Substitutions at a nanobody interface with a bacterial Imm33-like domain

The nanobody covered a patch of beta strands and adjoining loops on a bacterial Imm33-like domain-containing protein. Aromatic and aliphatic side chains lay on this surface alongside several aspartates and glutamates. All structures and binding outcomes described here were computed, and none was tested by experiment.

Target sequence: MKDHSKINSLQKEKCTLAGSPESYPDESLKIGIALQTKGKQPVTGMRSHPENGTAGWYIWAGEYSEDPDFFKPIHIGHVPDVWPALMPYLALAPGYRFIIDNEGYEDIWHEPVITKK

Starting nanobody sequence: QVQLVESGGGMVQPGGSLRLSCAASGFTFRDAAMSWVRRAPGKGPEWVSTITPRGDRKYYADSVKGRFTISRDNAKNTLYLQMNSLKPEDTALYYCARGHRPYLSTGGLDHWGQGTQVTVSS

Computed backbone of the complex, before any changes:
């Protein structure tokens, strides 16, 4: 196992601040990410129930889109390379959501998992 | 009873300005993120702008950025949209909507007003 102790400490701190159980996803699991939106503000993440090789995360920046290709799967192990700012939030348990921006805005809360459509 | 009542729409020439207002009642206005959404003729709803509960963050669709300014007066329970440099493409029914959180979408909005019409035409 690679040494991710600094990242895990950041993840634990976010879970503690939010009142979330710690739910560390395996690096081989996938998340839905709108990587083409990186750089826009704010960043929104929602964690649904993990299933079938996913950790349940759907993450985007700026305006949400209903385009069926808006989210694309990536392995969690690639997130540090492509969008490292997300890493502290990924251990928030299913049902947790966040909205953050690049000027210090941060809101983390829990909602029941919502079935699309 | 949540109510959102928009006003300030009208007919203007391209390059003109309008200021929309939305009077809110029936909930704690200062605790909710608020949005403007528009619906052009024959089209679905389009997110325009969102403001956080305290007004410390404001977000805009790319199509209106630099021309529109969202603001709120929490003492008067009123949301505003200052629209400058209006284009024919801005013609739409404009809705005030509540989302509680500043999602930048139409999907997180749980209450909508009746809308106020903005028509930009020569």
């Amino acid at each position: 196992m690679k040494d991710h102790s600094k990242i895990n400490s950041l993840q634990k701190e976010k879970c503690t601040l939010a009142g979330s159980p710690e739910s560390y996803p395996d690096e081989s699991l996938k998340i839905g990410i709108a990587l083409q939106t990186k750089g826009k503000q704010p960043v929104t993440g929602m964690r649904s129930h993990p299933e079938n090789g996913t950790a349940g995360w759907y993450i985007w920046a700026g305006e949400y889109s209903e385009d069926p290709d808006f989210f694309k799967p990536i392995h969690i192990g690639h997130v540090p390379d492509v969008w490292p700012a997300l890493m502290p939030y990924l251990a928030l348990a299913p049902g947790y959501r966040f909205i953050i921006d690049n000027e210090g805005y941060e809101d983390i809360w829990h909602e029941p998992v919502i079935t699309k459509k | 009873q949540v109510q959102l009542v928009e006003s300030g729409g009208g007919m203007v020439q391209p390059g003109g300005s309008l200021r929309l207002s939305c009077a809110a009642s029936g909930f704690t206005f200062r605790d909710a993120a608020m949005s403007w959404v528009r619906r052009a003729p024959g089209k679905g709803p389009e997110w325009v702008s969102t403001i956080t509960p305290r007004g410390d963050r404001k977000y805009y669709a790319d199509s209106v950025k630099g021309r529109f300014t969202i603001s709120r007066d929490n003492a008067k329970n009123t949301l505003y949209l200052q629209m400058n440099s209006l284009k024919p493409e801005d013609t739409a029914l404009y809705y005030c909507a509540r989302g509680h959180r500043p999602y930048l979408s139409t999907g997180g909005l749980d209450h909508w007003g009746q809308g106020t019409q903005v028509t930009v035409s020569s």

Residues were numbered sequentially along each chain, without an antibody numbering scheme. In the starting model, which served as the first working design, the binder's CDR3 loop met the target from Arg101 to Ser105. Its CDR2 contributed Thr52, Arg57 and Tyr59, and its framework residue Trp47 rested against target Glu63.

The first variant, Y103F/L109V, was predicted to be strongly deleterious. Binder Tyr103 had lain against Thr44, Met46, Ile99 and Trp109 on the target's strands and hydrogen-bonded to target Arg97, whereas binder Leu109 had no steady contact. The variant could not be placed reliably on the target. Phenylalanine keeps the ring but lacks the hydroxyl, so a lost hydrogen bond was a plausible cause, although the two substitutions were not separated.

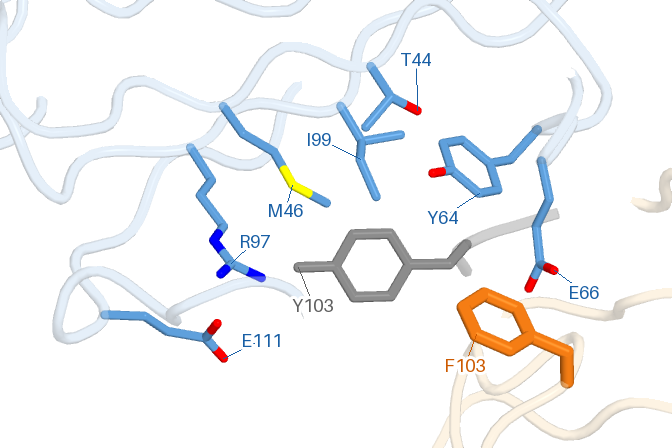
Y103F overlaid on the earlier pose near target Thr44, Met46, Arg97 and Ile99, with the old side chain gray, the new one orange and target residues blue. Throughout, dashed lines are the polar contacts of just the one model drawn; some don't hold up in repeat predictions, and the text doesn't count them.

G107N lowered predicted affinity. Gly107 in the binder's CDR3 had made no lasting contact, and the asparagine only grazed target Tyr64 and Glu66, while binder Tyr103 lost its packing against target Ile99. The marginal new contacts may have come at the cost of a shift in the loop.

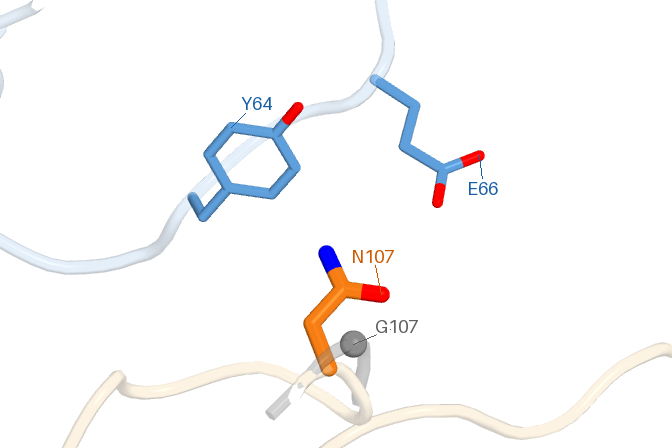
G107N beside target Tyr64 and Glu66.

The G99L/L109A variant was expected to be a much weaker binder. Neither CDR3 position had engaged the target consistently, and no dependable complex emerged, so contacts did not explain the result. Adding bulk at one site and removing it at the other may have altered the loop's shape.

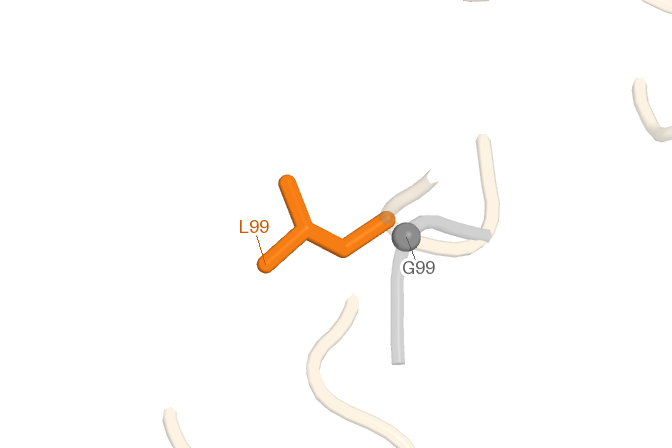
G99L overlaid on the earlier pose, with no target residue near enough to be drawn.

With Y59I/L104I, the nanobody was predicted to bind far worse. Binder Tyr59 had rested on target Gln41 and Pro42. Binder Leu104 had packed against target Pro42 and Gly62, its backbone hydrogen-bonded to that of target Tyr64. The variant's binding mode was uncertain. Because isoleucine is also hydrophobic, the loss suggested that shape mattered at one or both sites.

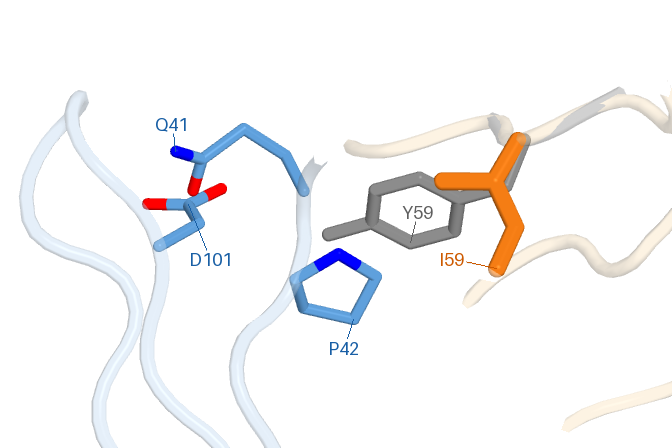
Y59I superimposed on the earlier pose, with target Gln41, Pro42 and Asp101.

Predicted affinity was much lower for R101F/L104N. Binder Arg101 had formed a salt bridge with target Asp107 and lain against target Trp109. Phenylalanine cannot pair with a carboxylate in this way, and asparagine put a polar amide where binder Leu104 had made nonpolar contacts. Either could explain why no convincing complex was obtained.

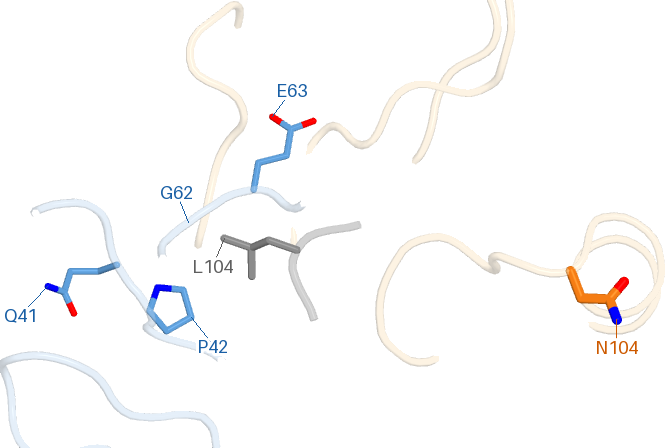
L104N placed on the earlier pose, with target Gln41, Pro42, Gly62 and Glu63.

L104K alone was predicted to be highly deleterious. The leucine's contacts with target Pro42 and Gly62 gave way to a poorly defined binding mode. Although target Glu63 lay nearby, a long, flexible, positively charged side chain appeared to be a poor replacement for compact nonpolar packing.

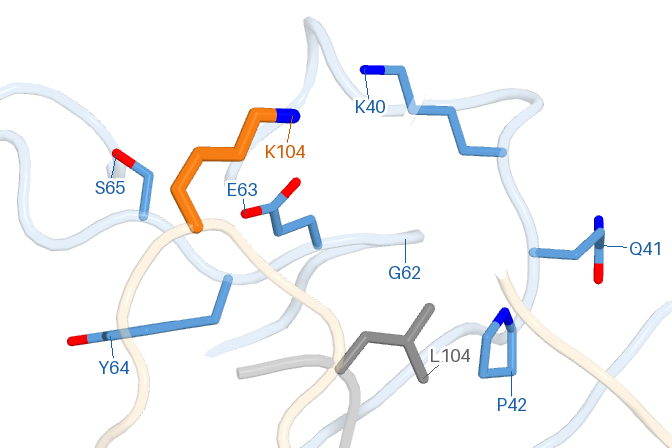
L104K overlaid on the earlier pose among target residues including Pro42, Gly62, Glu63 and Tyr64.

R57K/L104T was predicted to bind much worse. Binder Arg57 had packed against target Asp101 and Tyr105, made a salt bridge to that aspartate and hydrogen-bonded to the backbone of target Glu103. Lysine retains the charge without the flat guanidinium group, while threonine is shorter and more polar than leucine. The variant's contacts could not be established, and the loss could not be assigned to either substitution.

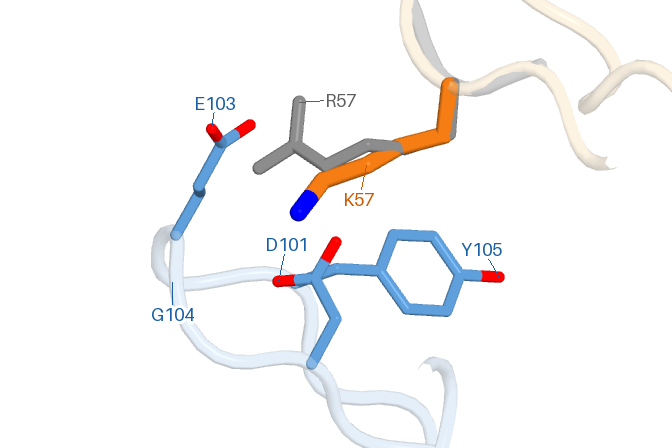
R57K superimposed on the earlier pose, with target Asp101, Glu103, Gly104 and Tyr105.

The Y103V/L104F variant was expected to be a weaker binder. Valine removed the ring and hydroxyl with which binder Tyr103 had met the target's strands, and phenylalanine added bulk at the position facing target Gly62. No reliable placement resulted. An aromatic ring one residue farther along the loop apparently did not reproduce the original arrangement.

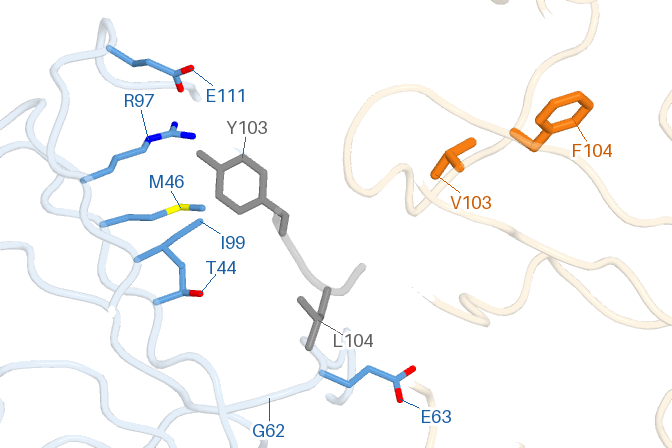
Y103V/L104F placed on the earlier pose near target Thr44, Met46, Gly62, Arg97 and Ile99.

For R57Y/L104N, predicted affinity was far lower. Tyrosine could not supply the salt bridge between binder Arg57 and target Asp101, and asparagine again replaced the leucine facing target Pro42. The complex was poorly defined. This variant shared L104N with an earlier large loss, which cast suspicion on the asparagine without isolating it.

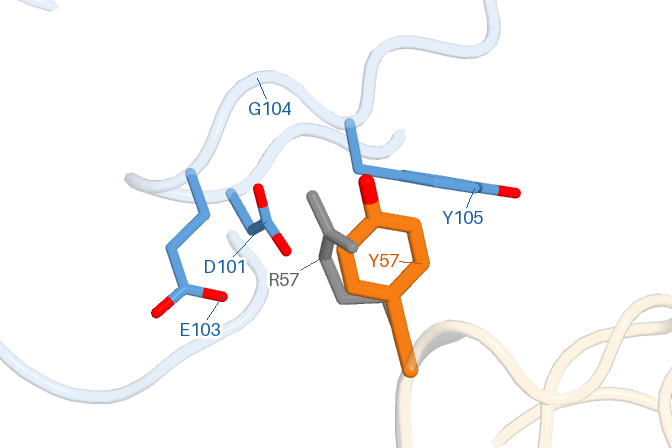
R57Y overlaid on the earlier pose, with target Asp101, Glu103, Gly104 and Tyr105.

R101N/L104K was predicted to be severely deleterious. The short, neutral asparagine lacked the charge that binder Arg101 had offered target Asp107, and the variant found no credible position on the target. Since L104K had caused a large predicted loss by itself, this result said little about binder position 101.

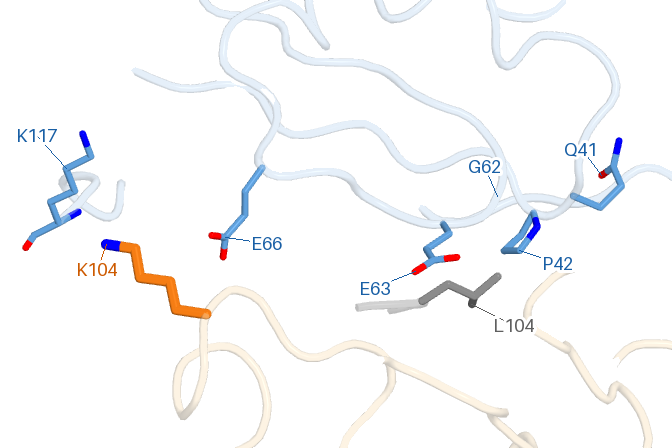
L104K superimposed on the earlier pose near target Gln41, Pro42, Gly62 and Glu63.

L104P was predicted to be beneficial, and this variant became the working design. Proline preserved the packing against target Pro42 and Gly62 and the backbone hydrogen bond to target Tyr64. Elsewhere, binder Arg57 gained packing against target Glu103, and binder Asp62 formed a salt bridge with target Lys40. Proline is compact and nonpolar, and its carbonyl can still accept a hydrogen bond. Its ring may have steadied the loop, although the more distant gains could also have contributed.

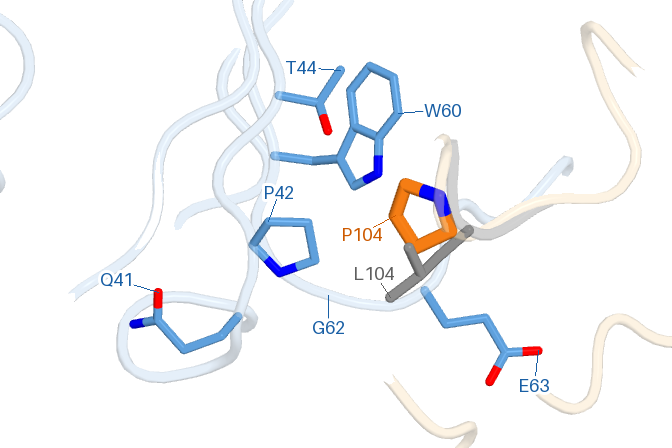
L104P with target Gln41, Pro42, Thr44, Trp60, Gly62 and Glu63.

Adding R57H/G108F raised predicted affinity, and both substitutions were carried forward. In the proline-containing design, binder Arg57 had formed salt bridges with target Asp101 and Glu103. Histidine exchanged these for a hydrogen bond to Asp101 while still packing against both acids and target Tyr105. Binder Phe108 reached target Met46, whereas the glycine had had no stable partner. Binder Pro104 also gained contact with target Glu63, and binder Ser105 lost contact with target Tyr64. Aromatic rings pack well against methionine, so the added nonpolar contact may have outweighed the lost ion pairs, but neither substitution was tested alone.

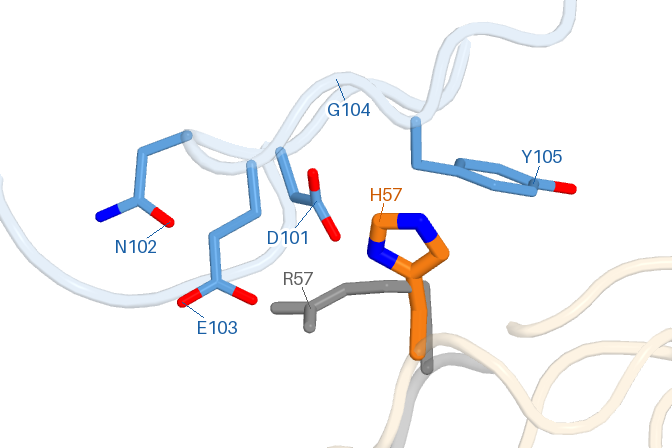
R57H with target Asp101, Asn102, Glu103, Gly104 and Tyr105.

R101Q was expected to make the new working design a far weaker binder. Binder Arg101 had still engaged target Asp107 and Trp109, and with glutamine the complex could no longer be modelled with confidence. Glutamine is polar and fairly long but uncharged, so this single substitution pointed to the salt bridge, perhaps together with arginine's packing against tryptophan, as an anchor.

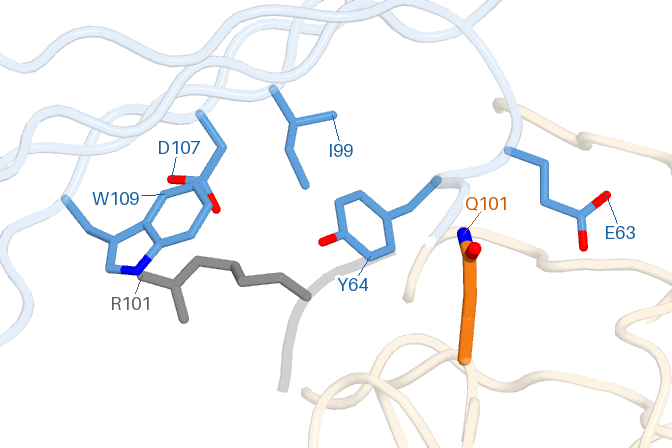
R101Q overlaid on the earlier pose near target Ile99, Asp107 and Trp109.

The T52W/P102M variant was predicted to bind far worse. Binder Thr52 and Pro102 had both touched target Tyr105, with the proline also against target Ile99. No trustworthy contacts emerged for their replacements. The larger side chains may have crowded the tyrosine, or removing the proline may have loosened CDR3.

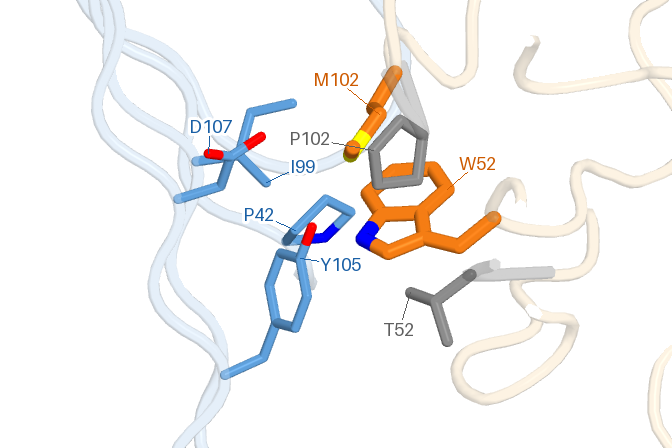
T52W/P102M with target Pro42, Ile99, Tyr105 and Asp107.

P104L/G107N was predicted to bind better and became the working design, retaining His57 and Phe108. By this stage binder Pro104 lay against target Pro42, Gly62 and Glu63 but no longer made the backbone hydrogen bond to target Tyr64. The return to leucine recovered that bond and gave up the Glu63 contact. Binder Asn107, unlike the glycine, packed against target Tyr64 and Glu66 and hydrogen-bonded to the latter, a natural pairing of amide and carboxylate. G107N had been predicted to be deleterious in the starting design, which also had Leu104, so His57, the adjacent Phe108 or both probably helped the asparagine to engage.

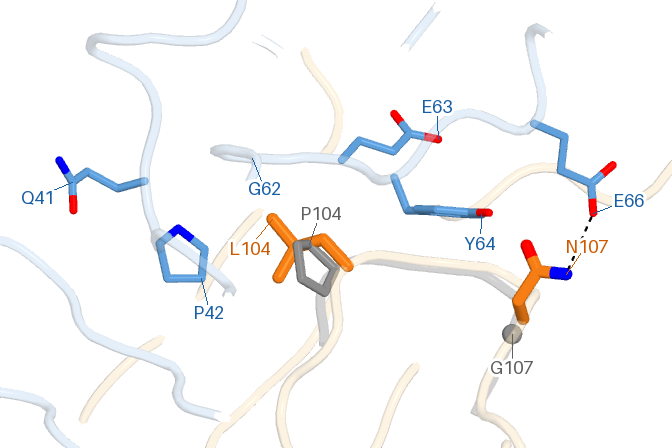
P104L/G107N with target Gln41, Pro42, Gly62, Glu63, Tyr64 and Glu66.

Predicted affinity fell sharply with R54K/L104G. Binder position 54 in CDR2 had no persistent contact as either arginine or lysine. Binder Gly104 merely brushed target Tyr64, having lost both the backbone hydrogen bond and the packing against target Pro42 and Gly62. Removal of the leucine side chain, with the added flexibility of glycine, was the likelier cause, though it was not isolated.

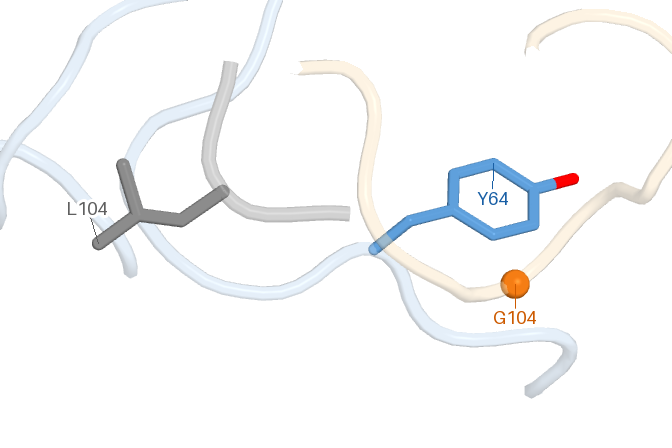
L104G beside target Tyr64, with the old binder laid onto the new pose.

L104Y was predicted to be strongly deleterious. Leucine had fitted against target Pro42 and Gly62, whereas the tyrosine variant had no well-supported binding mode. A large aromatic side chain may not fit between these target loops while the binder's backbone stays close enough to bond with target Tyr64.

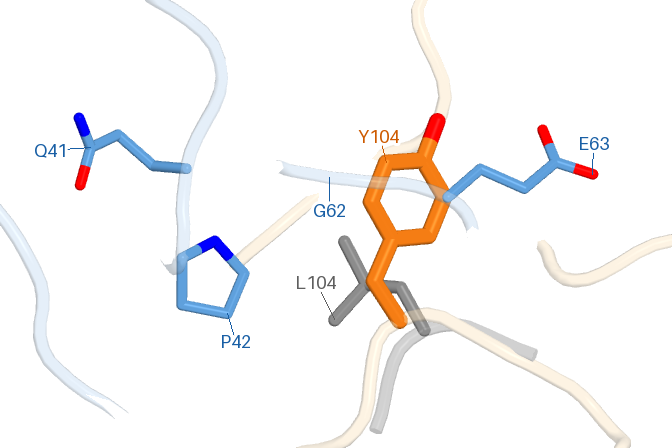
L104Y with target Gln41, Pro42, Gly62 and Glu63.

The Y59I/P102A variant was expected to be a much weaker binder. In the working design, binder Tyr59 hydrogen-bonded to target Asp101 as well as resting on target Gln41 and Pro42, and binder Pro102 lay against target Ile99 and Tyr105. The variant's placement was unreliable. Isoleucine lacks the ring and hydroxyl, and alanine offers less surface and rigidity than proline, so either could have contributed.

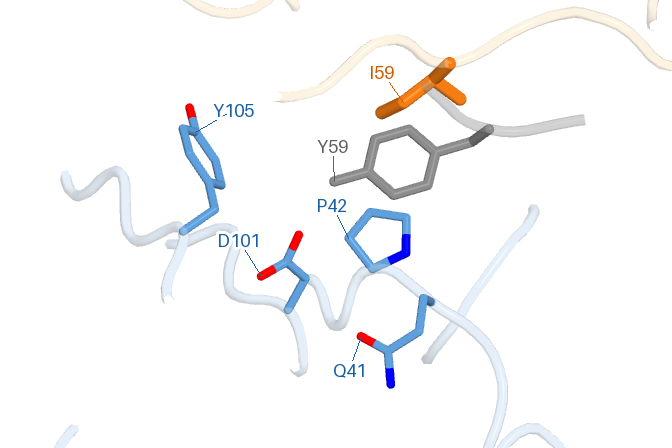
Y59I with target Gln41, Pro42, Asp101 and Tyr105.

The best design overall came from the P104L/G107N variant and differed from the start by R57H/G107N/G108F. It was predicted to bind far better than the starting nanobody, and its interface was modelled with confidence.

Final nanobody sequence: QVQLVESGGGMVQPGGSLRLSCAASGFTFRDAAMSWVRRAPGKGPEWVSTITPRGDHKYYADSVKGRFTISRDNAKNTLYLQMNSLKPEDTALYYCARGHRPYLSTNFLDHWGQGTQVTVSS

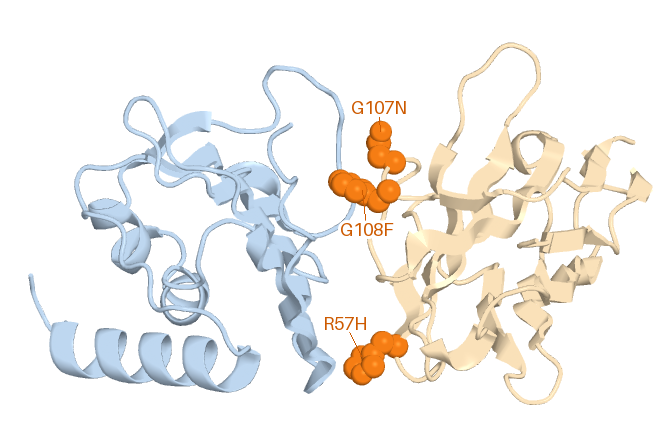
The whole final complex, with the target pale blue, the binder pale orange and the side chains introduced by R57H/G107N/G108F as orange spheres.

Taken together, the predictions favored a binder that kept its CDR3 core. This meant a positively charged Arg101 against target Asp107 and Trp109, a compact Pro102 against target Ile99 and Tyr105, and an aromatic Tyr103 that covered the strands and hydrogen-bonded to target Arg97. The evidence was most direct for the arginine, since the other two were changed only in pairs. Binder position 104 was best served by leucine or proline, nonpolar residues that fitted target Pro42 and Gly62 and could support the backbone bond to target Tyr64.

Around that core, the predictions favored His57 and Phe108 in combination, the first hydrogen-bonding to target Asp101 and the second lying against target Met46, Trp60 and Tyr64 in the final model. Binder Asn107, a hydrogen-bond partner for target Glu66, was favored only in their company. The predictions argued against glutamine at binder position 101 and lysine or tyrosine at 104. On the less direct evidence of paired substitutions, they also argued against glycine, polar or beta-branched residues at 104, isoleucine in place of Tyr59, added bulk facing target Tyr105, and changes to binder Gly99 and Leu109, which may shape the loop without steadily touching the target.